# Interface edits in a minibinder against a DUF1659 protein

The target was a DUF1659 domain-containing protein from *Anaerovibrio*, and the sequence used may represent a single domain of it. Its binding site comprised a largely nonpolar helix face, a neighbouring strand and the adjoining loops.

Target sequence: MSTLMDNHSTLKLKLETGTNAKGDATCSTKSFGGINPGLTDDELLGIADGLAGLQSHALAEVDRVDTSVLSA

Starting binder, 81 residues: SKQYAIDRLSELERLAKQGKSSSELLKAIKDLFDAQESSGFDQIRQLVQDAIQLHRELKREGEPFNIIALIRVLKKFIRAN

Folding the sequences together gives this model.
């Protein structure tokens, strides 16, 4: 099995940043990488909620992206 | 150790509540985890770097950054790992 940095998770936070001139919602994605892939979805959501609190935009979506090395 | 890091973060939270600047506190947080040579802190060092990047982006946009929320989520992250 690979080291932690070879196998890792990224939390992607989709943040509602406003509306454009047409009234469509605008969003920005902030990524937090190097997350322990062994954390449960509930643990990750708790961390993501805490990270969303660093800034003032509403959290619209949380994505978990797992990356694994299959062959070195 | 985890407890040492949590205690240091709690002191930094106290300073934040007293009005110490986010830039100074972010540097203190970075220095805290850079001084922890254990590989068990690699994930939190990455989290701190990503938070520093977010702080830079918010500053350029004129948006507030909540340093107290960062300190609290870092403690939560340490306890989970």
């Amino acid at each position: 099995m690979s080291t932690l940095m070879d196998n890792h998770s990224t939390l992607k936070l989709k943040l509602e940043t406003g509306t454009n001139a047409k009234g469509d919602a605008t969003c920005s994605t902030k990524s937090f990488g190097g997350i322990n892939p062994g954390l449960t979805d509930d643990e990750l959501l708790g961390i993501a909620d805490g990270l969303a609190g660093l800034q003032s935009h509403a959290l619209a979506e949380v994505d978990r992206v797992d990356t694994s090395v299959l062959s070195a | 150790s985890k407890q040492y890091a949590i205690d240091r973060l709690s002191e930094l939270e106290r300073l934040a509540k007293q009005g110490k600047s986010s830039s100074e506190l972010l540097k203190a947080i970075k220095d805290l985890f850079d001084a922890q040579e254990s590989s068990g802190f690699d994930q939190i060092r990455q989290l701190v770097q990503d938070a520093i990047q977010l702080h830079r982006e918010l500053k350029r946009e004129g948006e507030p950054f909540n340093i107290i929320a960062l300190i609290r989520v870092l403690k939560k992250f340490i306890r989970a790992n």

The starting binder's third helix lay along the target segment from Lys30 to Gly34, while its fourth met the target helix bearing Ile47, Gly50, Leu51 and Leu54. All structures and binding outcomes described here were computed, and none was measured. Each candidate was made from, and compared with, the current lead, initially the starting design.

## Gln43Thr + Gln46Ser + Asp50Tyr

Set against Gln43Thr + Gln46Ser + Asp50Tyr, the current lead held a large advantage in predicted binding. In helix 3, Thr43 hydrogen-bonded to the backbone of target Gly34 but lost glutamine's contacts with target Leu4 and Asn36, and Ser46 only grazed target Gly33. Tyr50 reached target Lys30 and Leu51 but gave up aspartate's hydrogen bond to the Gly33 backbone. No single edit could be blamed.

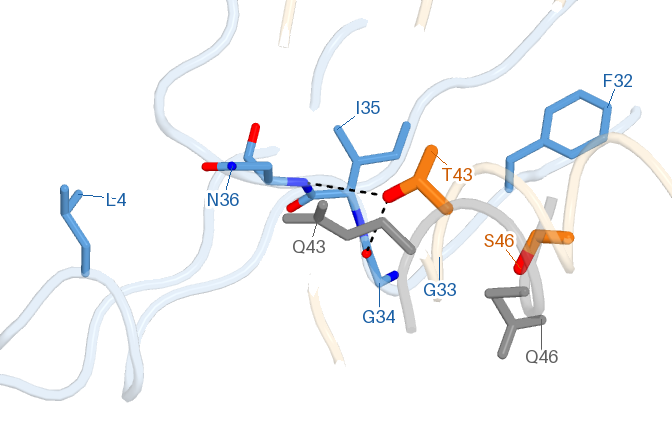
Gln43Thr and Gln46Ser beside target Leu4 and Phe32 to Asn36, with old side chains in gray, new ones in orange and target residues in blue. Only one of the repeated predictions is pictured each time, with dashes for its possible hydrogen bonds; only those that persist from model to model count as bonds in the text.

## Phe77Leu

In terms of predicted binding, Phe77Leu left the binder on par with the current lead. In helix 4, phenylalanine had touched target Ile35 and Ile47, whereas leucine kept only Ile47. The ring's extra reach appeared dispensable, and the edit was not retained.

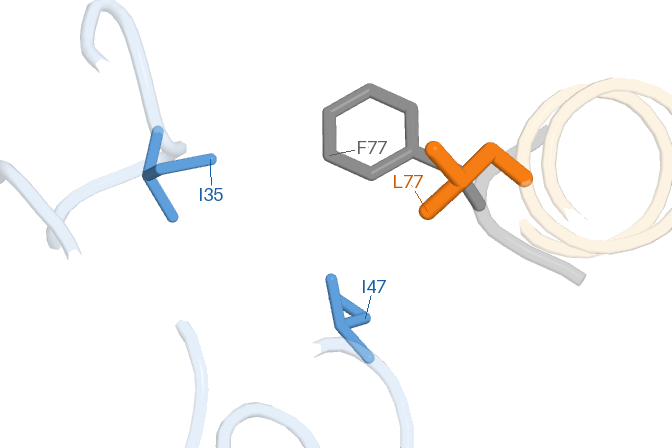
Phe77Leu beside target Ile35 and Ile47.

## Gln43Asp + Leu70Ile + Asn81Trp

Gln43Asp + Leu70Ile + Asn81Trp was predicted to be a major setback. Binder Gln43 had contacted target Leu4, Gly34 and Asn36, Leu70 in helix 4 had rested against target Leu54, and the terminal Asn81 had hydrogen-bonded to target Asn36. The candidate could not be placed reliably, so the effects of added charge, altered branching and greater bulk remained unresolved.

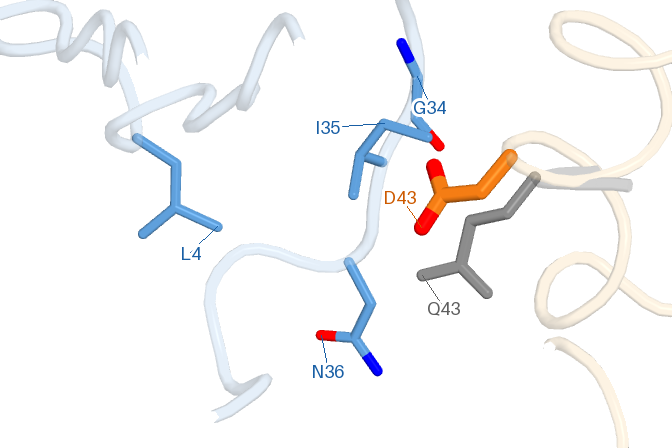
Gln43Asp with target Leu4, Gly34, Ile35 and Asn36.

## Leu58Ile + Asn66Thr + Ala69Val

For Leu58Ile + Asn66Thr + Ala69Val, modelled binding strength shrank sharply. The original residues surrounded the end of the target helix: binder Leu58 met target Gln55, loop residue Asn66 shared a backbone hydrogen bond with target Leu54, and Ala69 lay against target Gly53. All the replacements branch near the backbone and may have crowded this close approach, although no dependable complex emerged to confirm it.

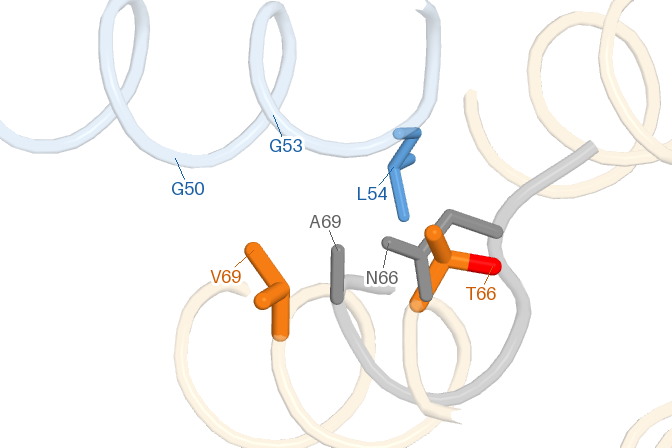
Ala69Val and Asn66Thr near target Gly50, Gly53 and Leu54.

## Leu54Met

Leu54Met seemed to hurt predicted binding. In helix 3, methionine kept leucine's contacts with target Lys30 and Leu54 and added Phe32 and Gln55. Elsewhere, binder Asn66 gained a hydrogen bond and Asn81 lost one. These contacts did not readily explain the decline, though ordering a more flexible side chain may have carried a cost.

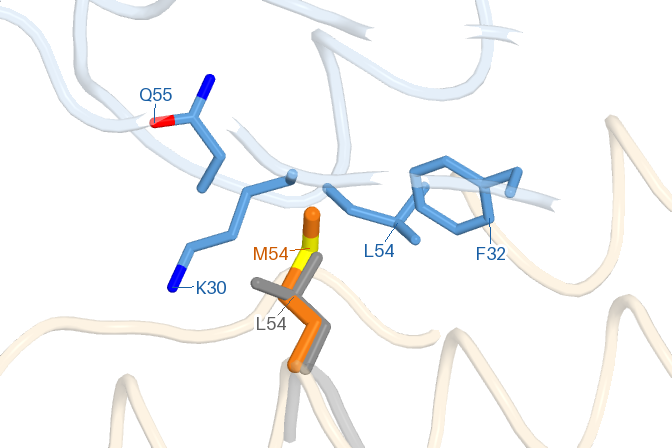
Leu54Met among target Lys30, Phe32, Leu54 and Gln55.

## Gln43Pro

Gln43Pro versus the current lead was a tie in computed binding. Proline only brushed target Gly34, abandoning glutamine's contacts with target Leu4 and Asn36. Those contacts probably contributed little in this arrangement, and proline is often tolerated near the start of a helix. Gln43 was kept.

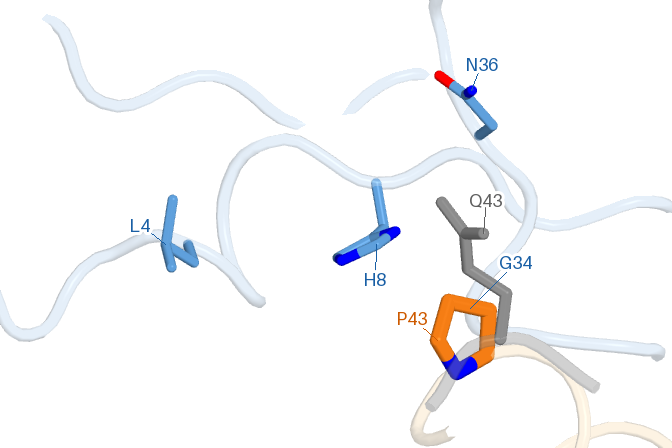
Gln43Pro with target Leu4, His8, Gly34 and Asn36.

## Val73Phe

In the predictions, Val73Phe made the binder far superior to the current lead, which it replaced. In helix 4, valine had contacted target Ile47, Gly50 and Leu51. Phenylalanine lay against Gly50 alone, where the absence of a side chain can leave room for a flat ring.

The binder also shifted. Its Leu47 moved from target Phe32 and Leu51 to Ile47, its Asp50 reached target Leu51, and its Gln53 hydrogen-bonded to the backbone of target Ser31. The gain may therefore have owed more to reseating the helices than to the ring's own contact.

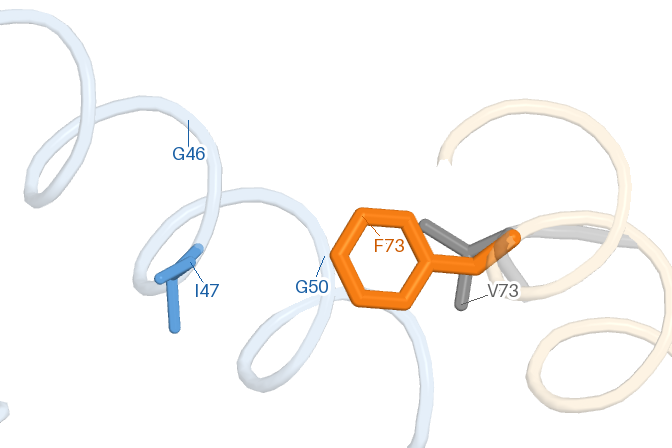
Val73Phe beside target Gly46, Ile47 and Gly50, with the old binder superimposed on the new pose.

## Gln43Asn

Gln43Asn was a likely setback for predicted binding. Glutamine had skimmed target Asn36, Leu39 and Ile47, whereas the shorter asparagine settled against target Gly34. Binder Leu47, Asp50 and Gln53 lost their newly acquired contacts, suggesting that helix 3 had slipped back towards its earlier arrangement.

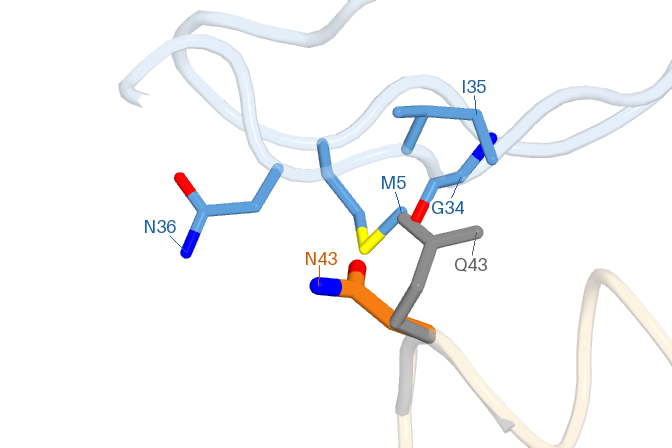
Gln43Asn near target Met5, Gly34, Ile35 and Asn36, with the old binder superimposed on the new pose.

## Leu54Thr

With Leu54Thr, the expected strength of binding fell. Leucine had nestled among target Lys30, Phe32 and Leu54, but threonine scarcely reached Phe32 and Leu54. Binder Gln53 also lost its hydrogen bond to target Ser31. A small polar side chain probably left this nonpolar patch underfilled.

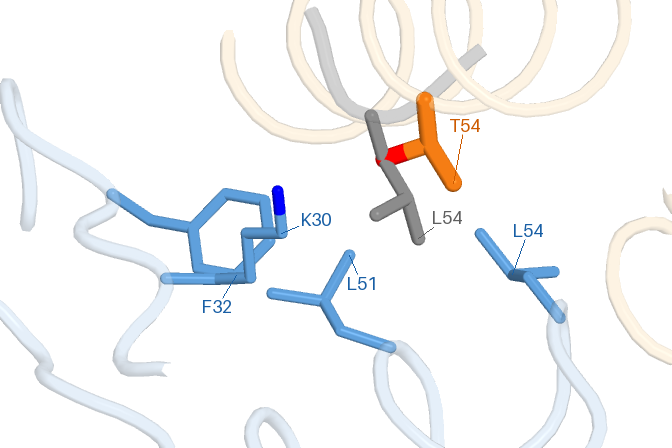
Leu54Thr among target Lys30, Phe32, Leu51 and Leu54.

## Ser10Asp + Ala51Ser + Phe73Asp

Ser10Asp + Ala51Ser + Phe73Asp seemed to help computed binding, and all three edits were carried forward. Position 10, in helix 1, had no persistent target contact before or after. Ser51 in helix 3, like alanine, only grazed target Leu51 and Leu54, and Asp73 lay lightly against target Gly50 and Leu54.

Meanwhile, binder Gln43 gained a hydrogen bond to the backbone of target Glu43, and Gln46 moved from target Gly34 to Ile35. The edited residues' own contacts did not explain the gain, and none could be credited alone. The ring at position 73 was evidently dispensable in this combination.

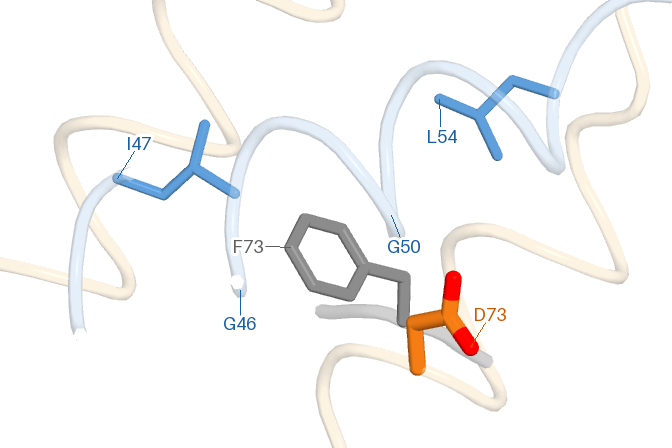
Phe73Asp beside target Gly46, Ile47, Gly50 and Leu54.

## Asp42Asn + Asp50Phe + Phe77Leu

Asp42Asn + Asp50Phe + Phe77Leu tied with the current lead in predicted binding and was not adopted. Binder position 42 remained peripheral. Phe50 extended aspartate's contacts with target Phe32 and Leu51 to Leu11, Gly33 and Ile35. However, Leu77 lost touch with target Gly46, and binder Gln49 lost its hydrogen bond to the backbone of target Gly34. Gains and losses may have cancelled.

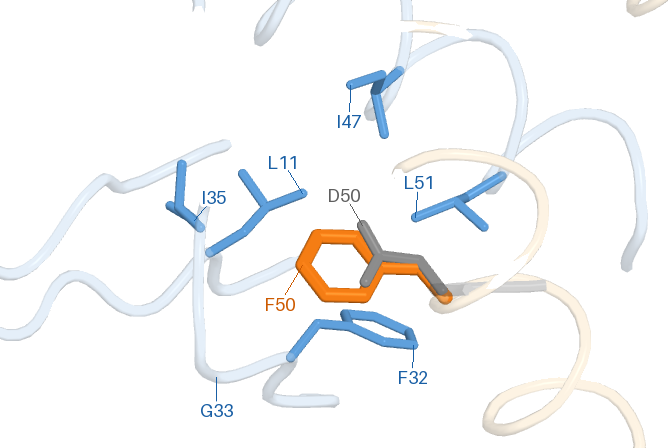
Asp50Phe among target Leu11, Phe32, Gly33, Ile35, Ile47 and Leu51.

## Asp42Glu + Leu47Arg + Glu57Pro

For binding the target, Asp42Glu + Leu47Arg + Glu57Pro was modelled as far inferior to the current lead. Binder Leu47 had contacted target Ile47 and Leu51, and Glu57 had formed a salt bridge with target Lys30. Arginine would bring charge to a nonpolar surface, while proline would remove the bridge and could distort helix 3. Without a credible bound arrangement, both explanations remained conjectural.

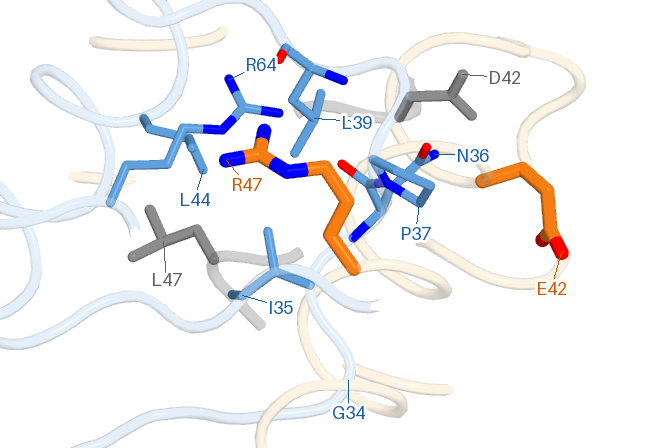
Leu47Arg and Asp42Glu near target Gly34 to Pro37, Leu39 and Leu44, with the candidate superimposed on the earlier pose.

## Phe77Tyr

Phe77Tyr was likely a wash for predicted binding. Phenylalanine's contact with target Gly46 became a hydrogen bond from tyrosine to that residue's backbone. The bond may merely have repaid the cost of displacing water, and Phe77 stayed.

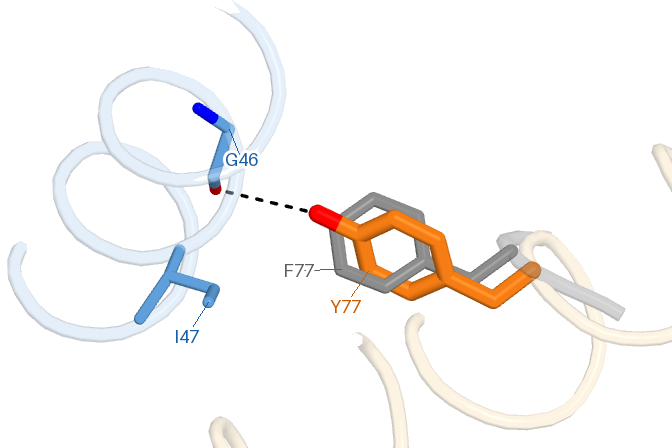
Phe77Tyr beside target Gly46 and Ile47.

## Ser51Ala + Leu54Phe + Asp73Thr

For Ser51Ala + Leu54Phe + Asp73Thr, computed binding strength dropped steeply. Binder Ala51 remained marginal, while Phe54 kept target Lys30 and Phe32 but exchanged Leu51 and Leu54 for Gln55. Thr73 engaged target Ile47, Gly50 and Leu51 and hydrogen-bonded to the Gly50 backbone. The binder shifted, and its Gln43 lost target Glu43. The bulkier Phe54 may have unseated helix 3, but its effect was not isolated.

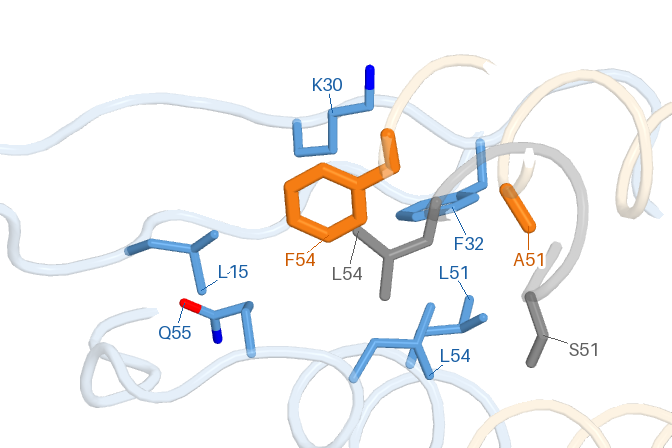
Leu54Phe and Ser51Ala among target Leu15, Lys30, Phe32, Leu51, Leu54 and Gln55.

## Asp50Ile

Asp50Ile seemed not to matter for modelled binding and was not retained. Isoleucine kept target Phe32 and Leu51 and added Ile35, but binder Gln49 again lost its hydrogen bond to target Gly34. As in the Phe50 candidate, that loss may have offset the extra nonpolar contact.

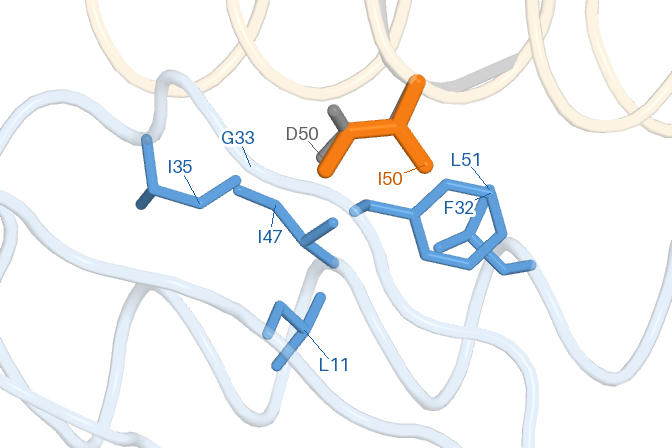
Asp50Ile among target Leu11, Phe32, Gly33, Ile35, Ile47 and Leu51.

## Asp50Asn + Leu58Lys + Asp73Leu

Against Asp50Asn + Leu58Lys + Asp73Leu, the predicted advantage lay heavily with the current lead. Binder Asp50 had met target Phe32 and Leu51, Leu58 had met target Gln55, and Asp73 had skimmed the target helix. The edits removed two negative charges and added a positive one, but the candidate's placement was too uncertain to reveal a cause.

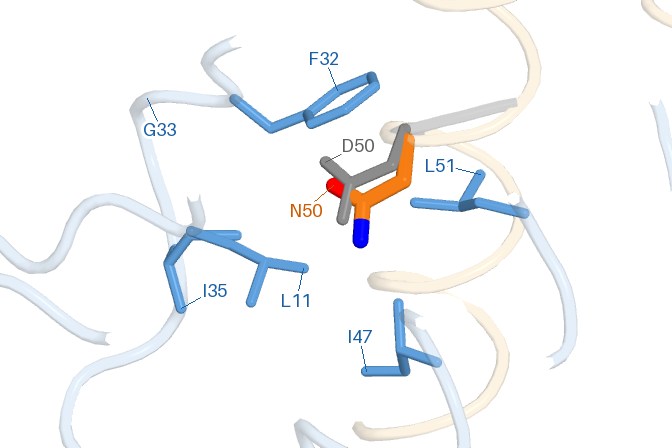
Asp50Asn near target Leu11, Phe32, Ile35 and Leu51, with the candidate superimposed on the earlier pose.

## Ser10Asp + Ala51Ser + Val73Asp relative to the start

The best design carried Ser10Asp + Ala51Ser + Val73Asp, with position 73 having passed through phenylalanine. It was predicted to bind far better than the starting design, and its interface was modelled with confidence.

Final sequence: SKQYAIDRLDELERLAKQGKSSSELLKAIKDLFDAQESSGFDQIRQLVQDSIQLHRELKREGEPFNIIALIRDLKKFIRAN

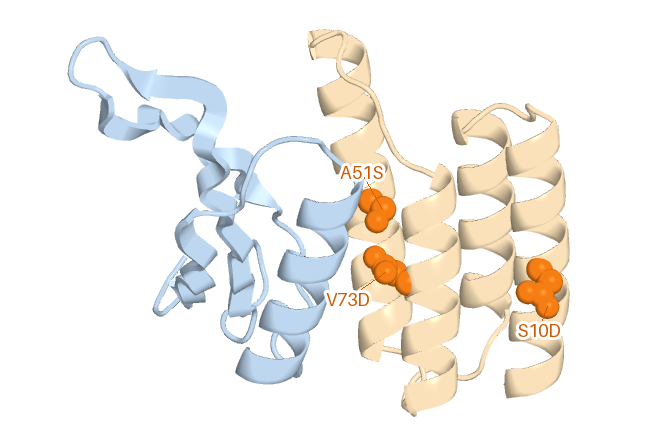
The final complex, with the target in pale blue, the binder in pale orange and the Ser10Asp, Ala51Ser and Val73Asp side chains as orange spheres.

The predictions favoured an interface carried mainly by binder helix 3, with Leu47 and Leu54 covering the nonpolar surface of target Phe32, Ile47, Leu51 and Leu54. Around them, binder glutamines 43, 46, 49 and 53 hydrogen-bonded to the target backbone, and Glu57 and Glu61 paired with target Lys30. Binder Leu58, Phe65, Asn66 and Leu70 enclosed the end of the target helix.

Single edits supported leucine over methionine or threonine at binder position 54, and glutamine over asparagine at 43 once the binder had shifted. Position 50 accepted aspartate or isoleucine, and 77 tolerated leucine or tyrosine. Position 73 appeared to influence how the binder sat: phenylalanine was much preferred to valine, while aspartate was supported only alongside its companion edits.

The predictions disfavoured combinations that put charge at binder position 47 or 58, proline at 57, an aromatic ring at 54, or β-branched residues around the end of the target helix, although these effects were not separated. Overall, they favoured preserving the fit of helix 3 and its hydrogen bonds over simply adding contacts.